# Reshaping a minibinder against a DUF1364 domain-containing protein

The binder covers a surface of the DUF1364 domain-containing protein built from helices and loops. A long helix near the target's C-terminus offers leucines and isoleucines among charged side chains. Beside it lie loop residues and, farther along, the N-terminal helix. The 64-residue minibinder meets this surface with its first and third helices. All structures and effects on binding described here are computed, not measured.

Target sequence: MVQRMDLCLTIMSKITQSAKGENCTVRIIGCCNGNPETTVMAHLNGIRYKHGTGQKVNDLHGAYCCSSCHDAIDGRVRTSYSKDELKLFHLEGVIETQLRLIEKGLL

Starting binder: MYIEEMIEYYKKAAEEYSEEAGKELYKLVKDMENGKASFKKTVDKLIYINELIWDSILERILNQ

Computed backbone of the complex, before any changes:
């Protein structure tokens, strides 16, 4: 086994690349384009990093996310949703993405 | 997914992966029951609980 950090980075790379071609899991109402060709892994910012305690090299918080939902949760476009409502859509996507990763054997 | 469904998901996941996440979830539920959990606080706490659980999942994968 290689160093734990190298294994962690390899796992995170496989997880990030698994988003290619997947259906969006964030599905913000009125925003989602439903185009799997645009899907990326949209990482959810961690609360712990804002508090400055124990950091991980990689963040596992991610959701399969179409380009339109990605723009919305990153604040690049206006929506009718508050910032916290957008965070909730994102977290819902993270949960569904985790379940899909388990199905793929990547977790 | 409704917040209540998320809480049930995380309750099961915390039992499997993280006692610390379970304690944080219990605190959140008590704050919600007492009318002391704003929407922002609830969302932020769920994200934090998710972080705790995912750290434990990653540790299991790395120890396989």
């Amino acid at each position: 086994m290689v160093q734990r950090m190298d294994l962690c980075l390899t796992i995170m790379s496989k997880i990030t690349q698994s988003a290619k071609g997947e259906n969006c899991t964030v599905r913000i109402i009125g925003c989602c384009n439903g185009n799997p060709e645009t899907t990326v892994m949209a990482h959810l910012n961690g609360i712990r990093y804002k508090h400055g305690t124990g950091q991980k090299v990689n963040d596992l918080h991610g959701a399969y996310c179409c380009s339109s939902c990605h723009d919305a949760i990153d604040g690049r476009v206006r929506t009718s949703y508050s910032k916290d409502e957008l965070k909730l859509f994102h977290l819902e996507g993270v949960i569904e993405t985790q379940l899909r990763l388990i199905e793929k054997g990547l977790l | 997914m409704y917040i209540e469904e998320m809480i049930e998901y995380y309750k099961k996941a915390a039992e499997e992966y993280s006692e610390e996440a379970g304690k944080e979830l219990y605190k959140l539920v008590k704050d919600m029951e007492n009318g002391k959990a704003s929407f922002k606080k609830t969302v932020d706490k769920l994200i934090y609980i998710n972080e705790l659980i995912w750290d434990s999942i990653l540790e299991r994968i790395l120890n396989q």

Swaps always refer to binder residues. Each variant is made from the incumbent, the best design so far, and is compared with it.

## N63S

N63, near the end of the binder's third helix, hydrogen-bonds to target R4. With serine there, predicted binding is about the same, and the starting design remains the incumbent. The shorter side chain keeps no lasting contact with the target, which suggests that this peripheral hydrogen bond contributes little.

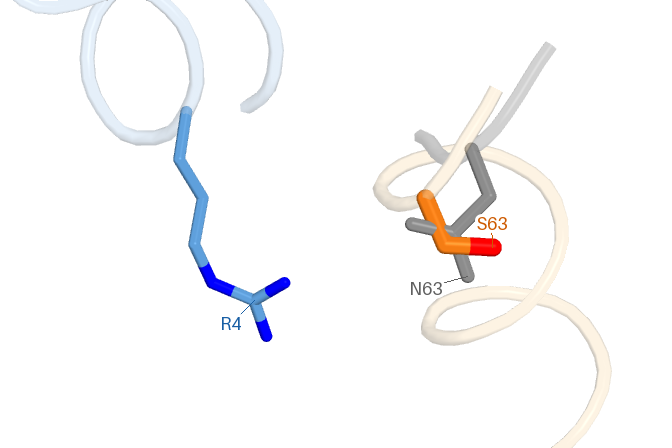
N63S beside target R4, with the old side chain in gray, the new one in orange and target residues in blue. Throughout, dashed lines are the polar contacts of just the one model drawn; the text follows the consensus of the predictions, so the two can differ.

## I3S + L46Y

I3, in the binder's first helix, rests against target L88, while L46, in the third, only grazes target L91. The variant is predicted to bind far worse and is dropped. The model cannot place it reliably, so there are no new contacts to interpret. Serine may give up useful nonpolar surface, or tyrosine may be too bulky for its site.

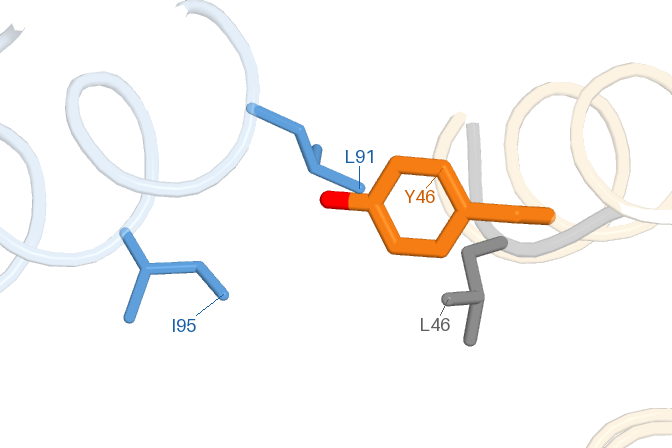
L46Y near target L91 and I95, with the variant laid onto the earlier design's pose.

## L46Y + L62Q

The same tyrosine replaces the leucine at the edge of target L91, this time alongside a swap at binder L62, which lies against target R4, L7 and C8. Again the prediction is far worse binding, and the incumbent stays. The placement is too uncertain to read. L46Y is a suspect because both variants share it, but each also turns a nonpolar contact residue polar.

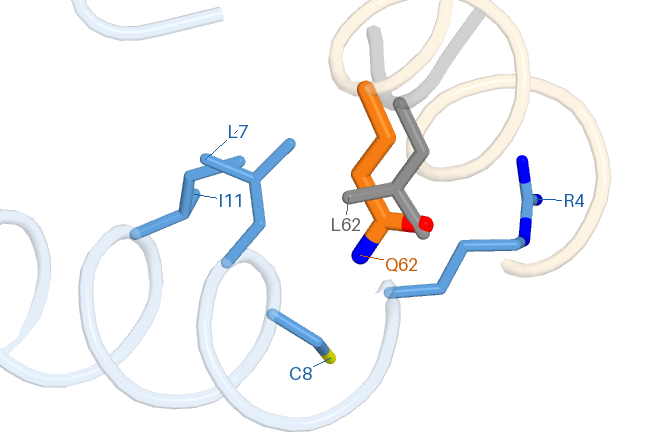
L62Q near target R4, L7, C8 and I11, with the variant laid onto the earlier design's pose.

## D55E

Binder D55, on the third helix, touches target K56. Lengthening it by one carbon leaves predicted binding essentially unchanged, so aspartate is retained. The glutamate instead lies against target Y49 and hydrogen-bonds to it, apparently trading one loop contact for another of similar value.

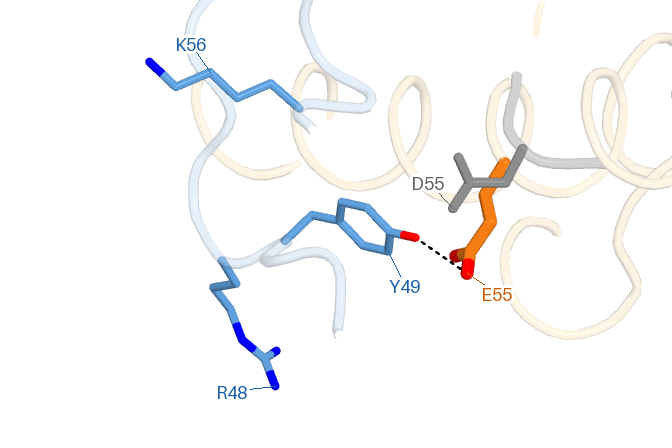
D55E with target R48, Y49 and K56.

## E59D

Binder E59 forms a salt bridge with target R4. The aspartate variant is predicted to bind about as well and does not displace the incumbent. D59 keeps the charge but has no persistent partner. In this design the bridge seems dispensable, perhaps because water competes well for exposed charges.

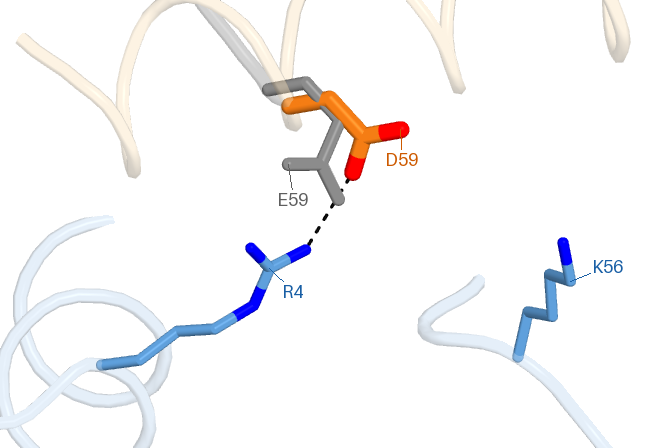
E59D with target R4 and K56.

## W54R

W54, on the binder's third helix, contacts target L60, H61, Q98 and L107 and hydrogen-bonds to Q98. Arginine here is predicted to bind far worse and is discarded. It still reaches L60 and H61 but loses Q98 and L107, and binder L58 loses touch with target L60. Because this swap stands alone, the cost belongs to it. A flexible, charged chain probably cannot replace a broad ring that offers both nonpolar surface and a hydrogen-bond donor.

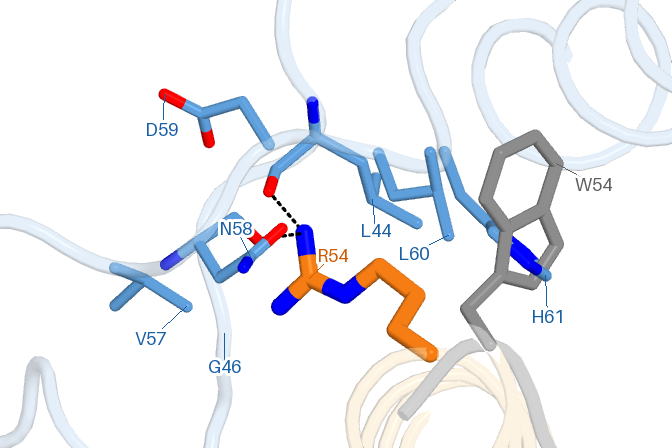
W54R among target residues including L44, V57, L60 and H61.

## M6L + F39L

Both residues face the target's long helix: binder M6 contacts L88, L91, E92 and I95, and binder F39 contacts D84, E85 and L88. The double leucine variant is predicted to bind worse, so neither swap is kept. L6 reaches only target E92 and I95, and L39 only D84. Both have left target L88, and thinner coverage of this helix is a plausible cause, though the two shares cannot be separated.

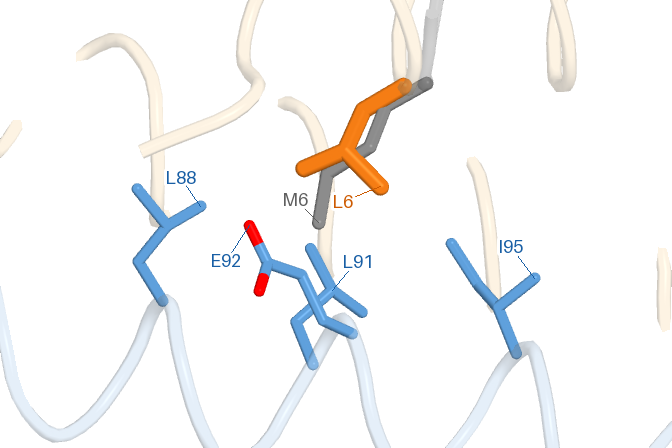
M6L with target L88, L91, E92 and I95.

## E51M + L58F

On the binder's third helix, E51 touches target H61 and hydrogen-bonds to the backbone of target I47, while L58 sits against target C8 and L60. This variant is predicted to bind better and becomes the incumbent.

M51 gives up the hydrogen bond but lies against target Y49 and H61. F58 keeps its predecessor's partners and adds target I11, M12 and H51. Nearby, binder W54 gains target L101 and binder E59 gains target H51. The ring likely fills a hollow that leucine only partly occupied, and methionine may bury more comfortably than a carboxylate. The credit belongs to the pair.

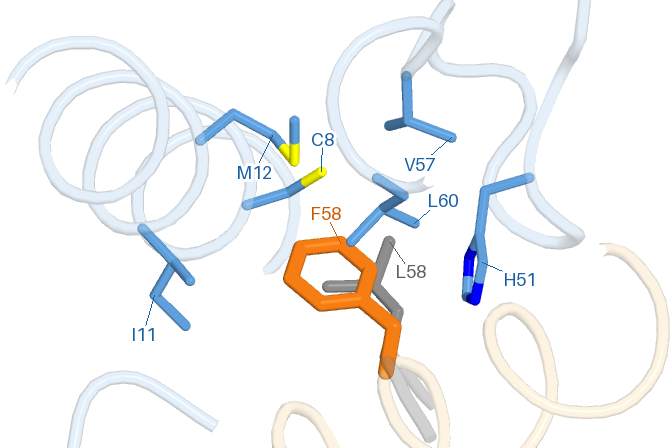
L58F among target C8, I11, M12, H51, V57 and L60.

## K40E + M51L

Binder K40 touches target D84 and sits near the similarly charged target K87; binder M51 contacts target Y49 and H61. Predicted binding worsens, and the E51M + L58F design stays in place. E40 now puts a negative charge next to D84, exchanging one possible repulsion for another. L51 keeps H61 but loses Y49, perhaps because branched leucine lacks methionine's reach. Either could explain the decline.

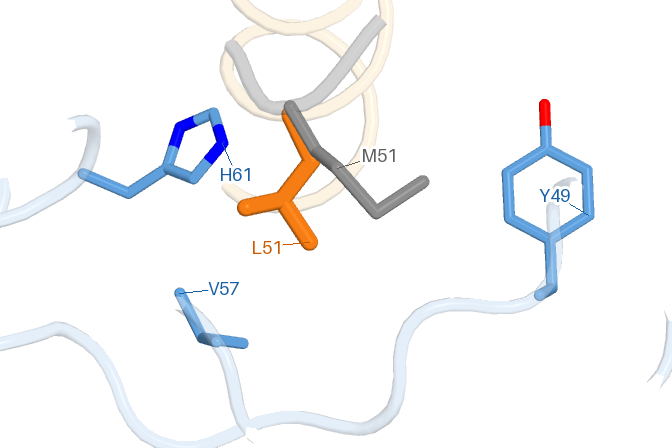
M51L with target Y49, V57 and H61.

## M51Q + L62D

These swaps replace binder M51, against target Y49 and H61, and binder L62, against target R4, L7 and C8. The result is predicted to bind far worse and is set aside. Q51 hydrogen-bonds to the backbone of target I47, as the original glutamate did, but loses both of methionine's contacts. D62 only brushes R4. Binder W54 also loses its hydrogen bond to target Q98, although binder N50 gains one. The new polar contacts apparently do not repay the lost nonpolar packing.

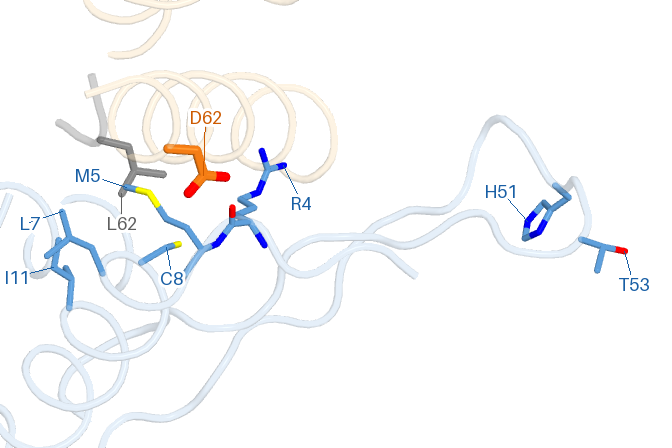
L62D near target R4, L7, C8 and I11.

## A13R

A13, in the binder's first helix, makes no sustained contact with the target. With arginine the design is predicted to bind better, and it takes over as incumbent, carrying E51M + L58F along.

R13 makes no sustained contact either, so direct contacts do not explain the gain. Elsewhere, binder N50 gains a hydrogen bond to target Q98, binder M51 reaches target I47, and binder W54 reaches target I102. Meanwhile binder M6 leaves target L88 and E92, and binder Y9 loses its hydrogen bond to Q98. The arginine may act indirectly, by altering how the helices sit.

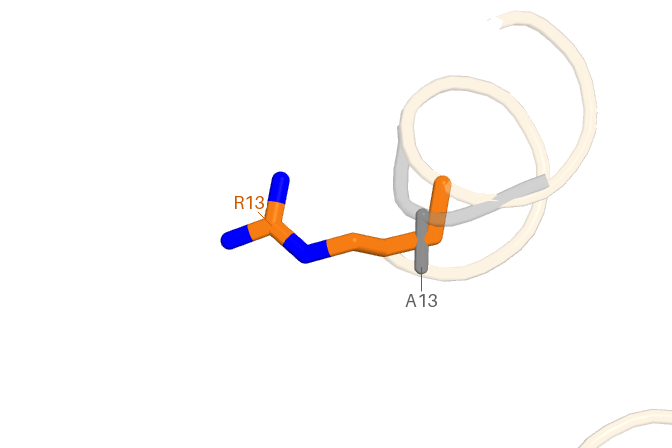
A13R, with no target residue close enough to be drawn.

## I3W + M51L

In the incumbent, binder I3 touches target L88, and binder M51 touches target I47 and H61. Far worse binding is predicted for this variant, which is not kept. Both new side chains retain those partners, so their own contacts say little. However, binder D55 loses hydrogen bonds to target H51 and H61, and binder W54 trades target I102 for L101. Differently shaped side chains may be nudging the binder out of its fit.

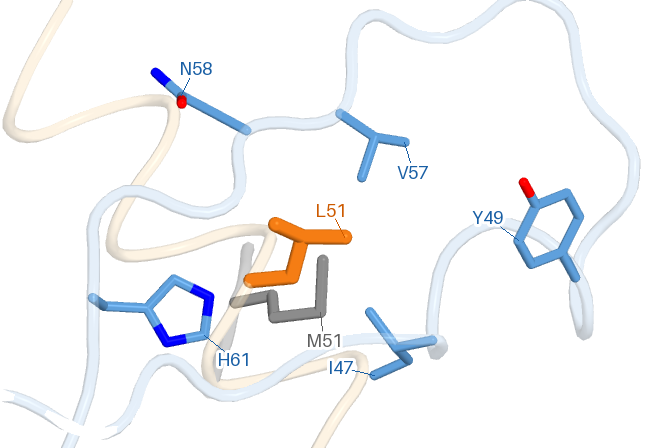
M51L with target I47, Y49, V57 and H61.

## L46R + E59Q

Binder L46 skims target L91. Binder E59 forms its salt bridge with target R4 and now also touches and hydrogen-bonds to target H51. The variant is predicted to bind far worse, leaving the incumbent unchanged. No trustworthy bound arrangement emerges. All three variants that replace L46 share this problem, hinting that the leucine supports the binder's own fold, though losing the charge at 59 could also matter.

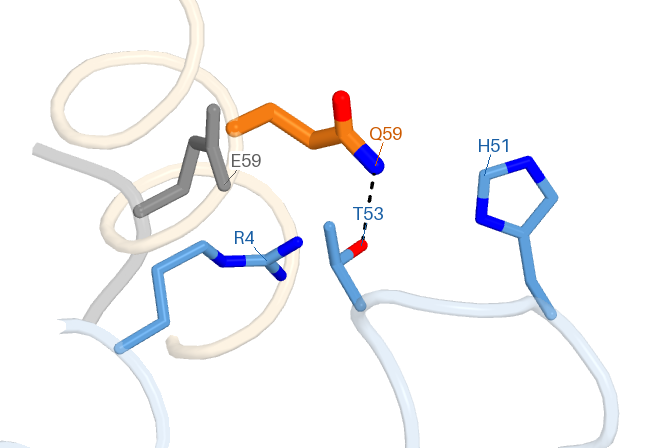
E59Q with target R4, H51 and T53.

## M6Y + N50T

Binder M6 lies against target L91 and I95, and binder N50 touches L91 and hydrogen-bonds to target Q98. Together the swaps are predicted to make binding far worse, and both are dropped. Y6 retains only I95, and T50 only L91. Binder W54 also loses its hydrogen bond to Q98 and its contact with target I102, while gaining target L60 and H61. Losing both bonds to Q98 is a likely cost, as is fitting a rigid ring where methionine could bend.

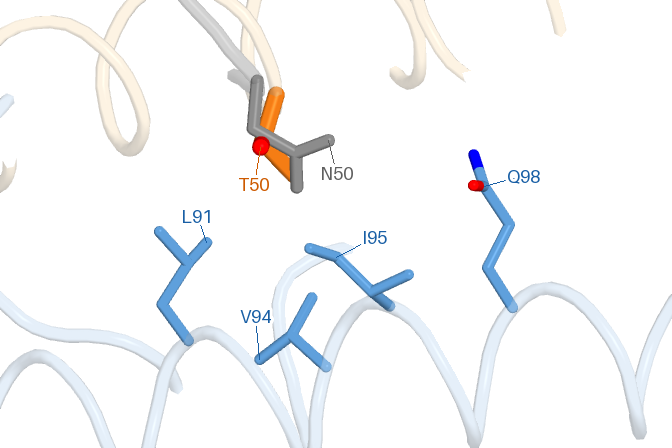
N50T with target L91, V94, I95 and Q98.

## Y10F + V43I

Binder Y10 rests on target I95, and binder V43 on target K87 and L88. These conservative swaps are predicted to bind worse, so the incumbent holds. F10 and I43 keep the same partners, leaving the cause unclear. Binder I3 does lose target L88, and binder D55 loses its contact and backbone hydrogen bond with target H51, so a missing hydroxyl or an added carbon may shift the fit.

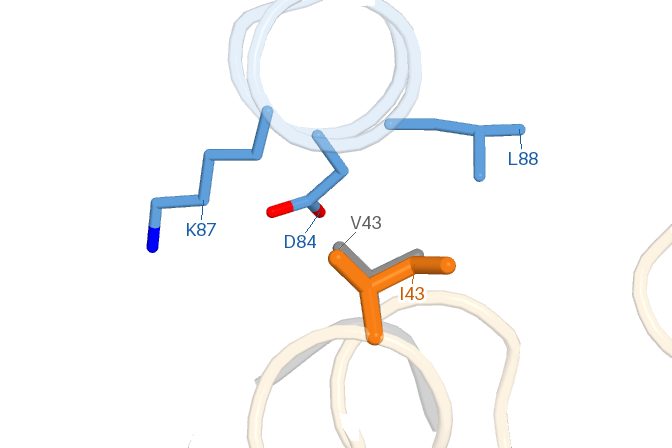
V43I with target D84, K87 and L88.

## K40F + L62V

Binder K40 sits against target D84 and near K87, while binder L62 covers target R4, L7 and C8. This pair is predicted to bind far worse and is not carried forward. F40 still touches D84, and V62 keeps all three partners, so these contacts do not account for the drop. Valine is smaller and less suited to a helix than leucine, and phenylalanine cannot complement an acidic neighbour as lysine can. Either may contribute.

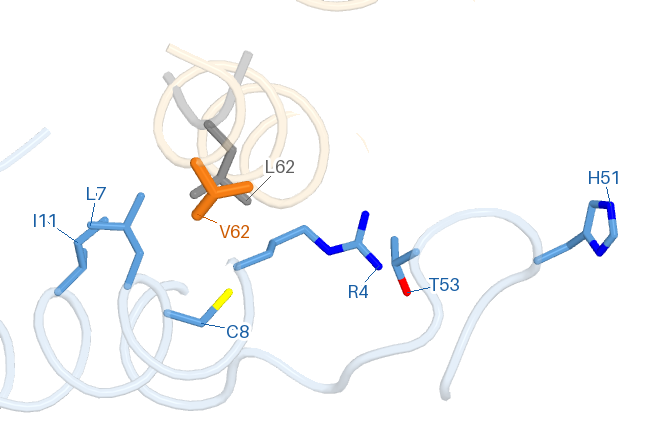
L62V near target R4, L7, C8 and I11.

## I3T + E59K

Binder I3 contacts target L88, and binder E59 engages target R4 and H51. The model predicts far worse binding, and the incumbent stands. Neither T3 nor K59 maintains a target contact, and binder W54 loses its hydrogen bond to target Q98. Since E59D shed the salt bridge harmlessly in the starting design, likelier causes are a positive charge near R4, the lost link to H51, or weaker cover of L88.

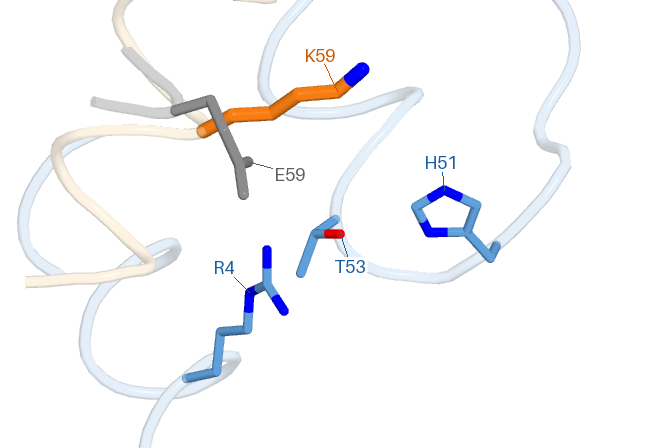
E59K with target R4, H51 and T53.

## The resulting design

The best design overall carries A13R + E51M + L58F. It is predicted to bind far better than the starting design, and the model is confident about its interface.

Final binder: MYIEEMIEYYKKRAEEYSEEAGKELYKLVKDMENGKASFKKTVDKLIYINMLIWDSIFERILNQ

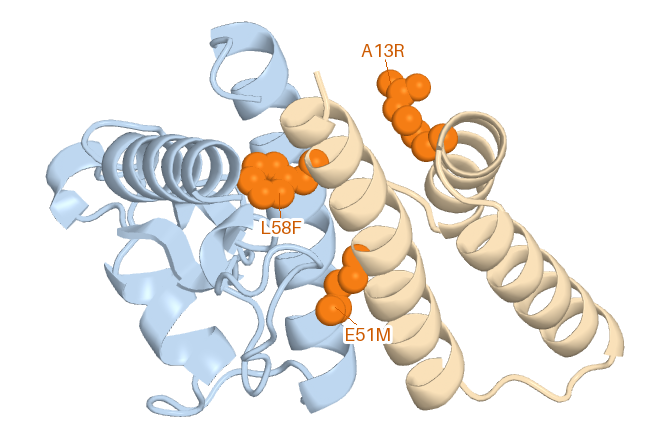
The whole final complex, with the target in pale blue, the binder in pale orange and side chains that differ from the start as orange spheres.

## What this target wants from a binder

The predictions favor a largely nonpolar stripe along the binder's third helix. Tryptophan at 54 has the most direct support, meeting target Q98, I102 and L107. Phenylalanine at 58 fills the patch around target C8, I11, M12 and L60, and flexible methionine at 51 lies against target I47 and H61. Leucine at 62 covers the target's N-terminal helix.

Along the target's long helix, they favor keeping binder I3, M6, Y10, F39 and V43 over target L88, L91 and I95, with binder N50 hydrogen-bonding to target Q98. Away from direct contact, arginine is preferred to alanine at binder position 13, and L46 is best left alone.

Binder positions 55, 59 and 63 tolerate conservative swaps in the starting design, though D55 and E59 later engage the target's loops more fully. The predictions argue against arginine at 54, a positive charge at 59, polar or smaller residues at 3 and 62, and replacing M51 or K40. Apart from W54R, these warnings come from paired swaps, so they apply more firmly to the combinations than to any single residue.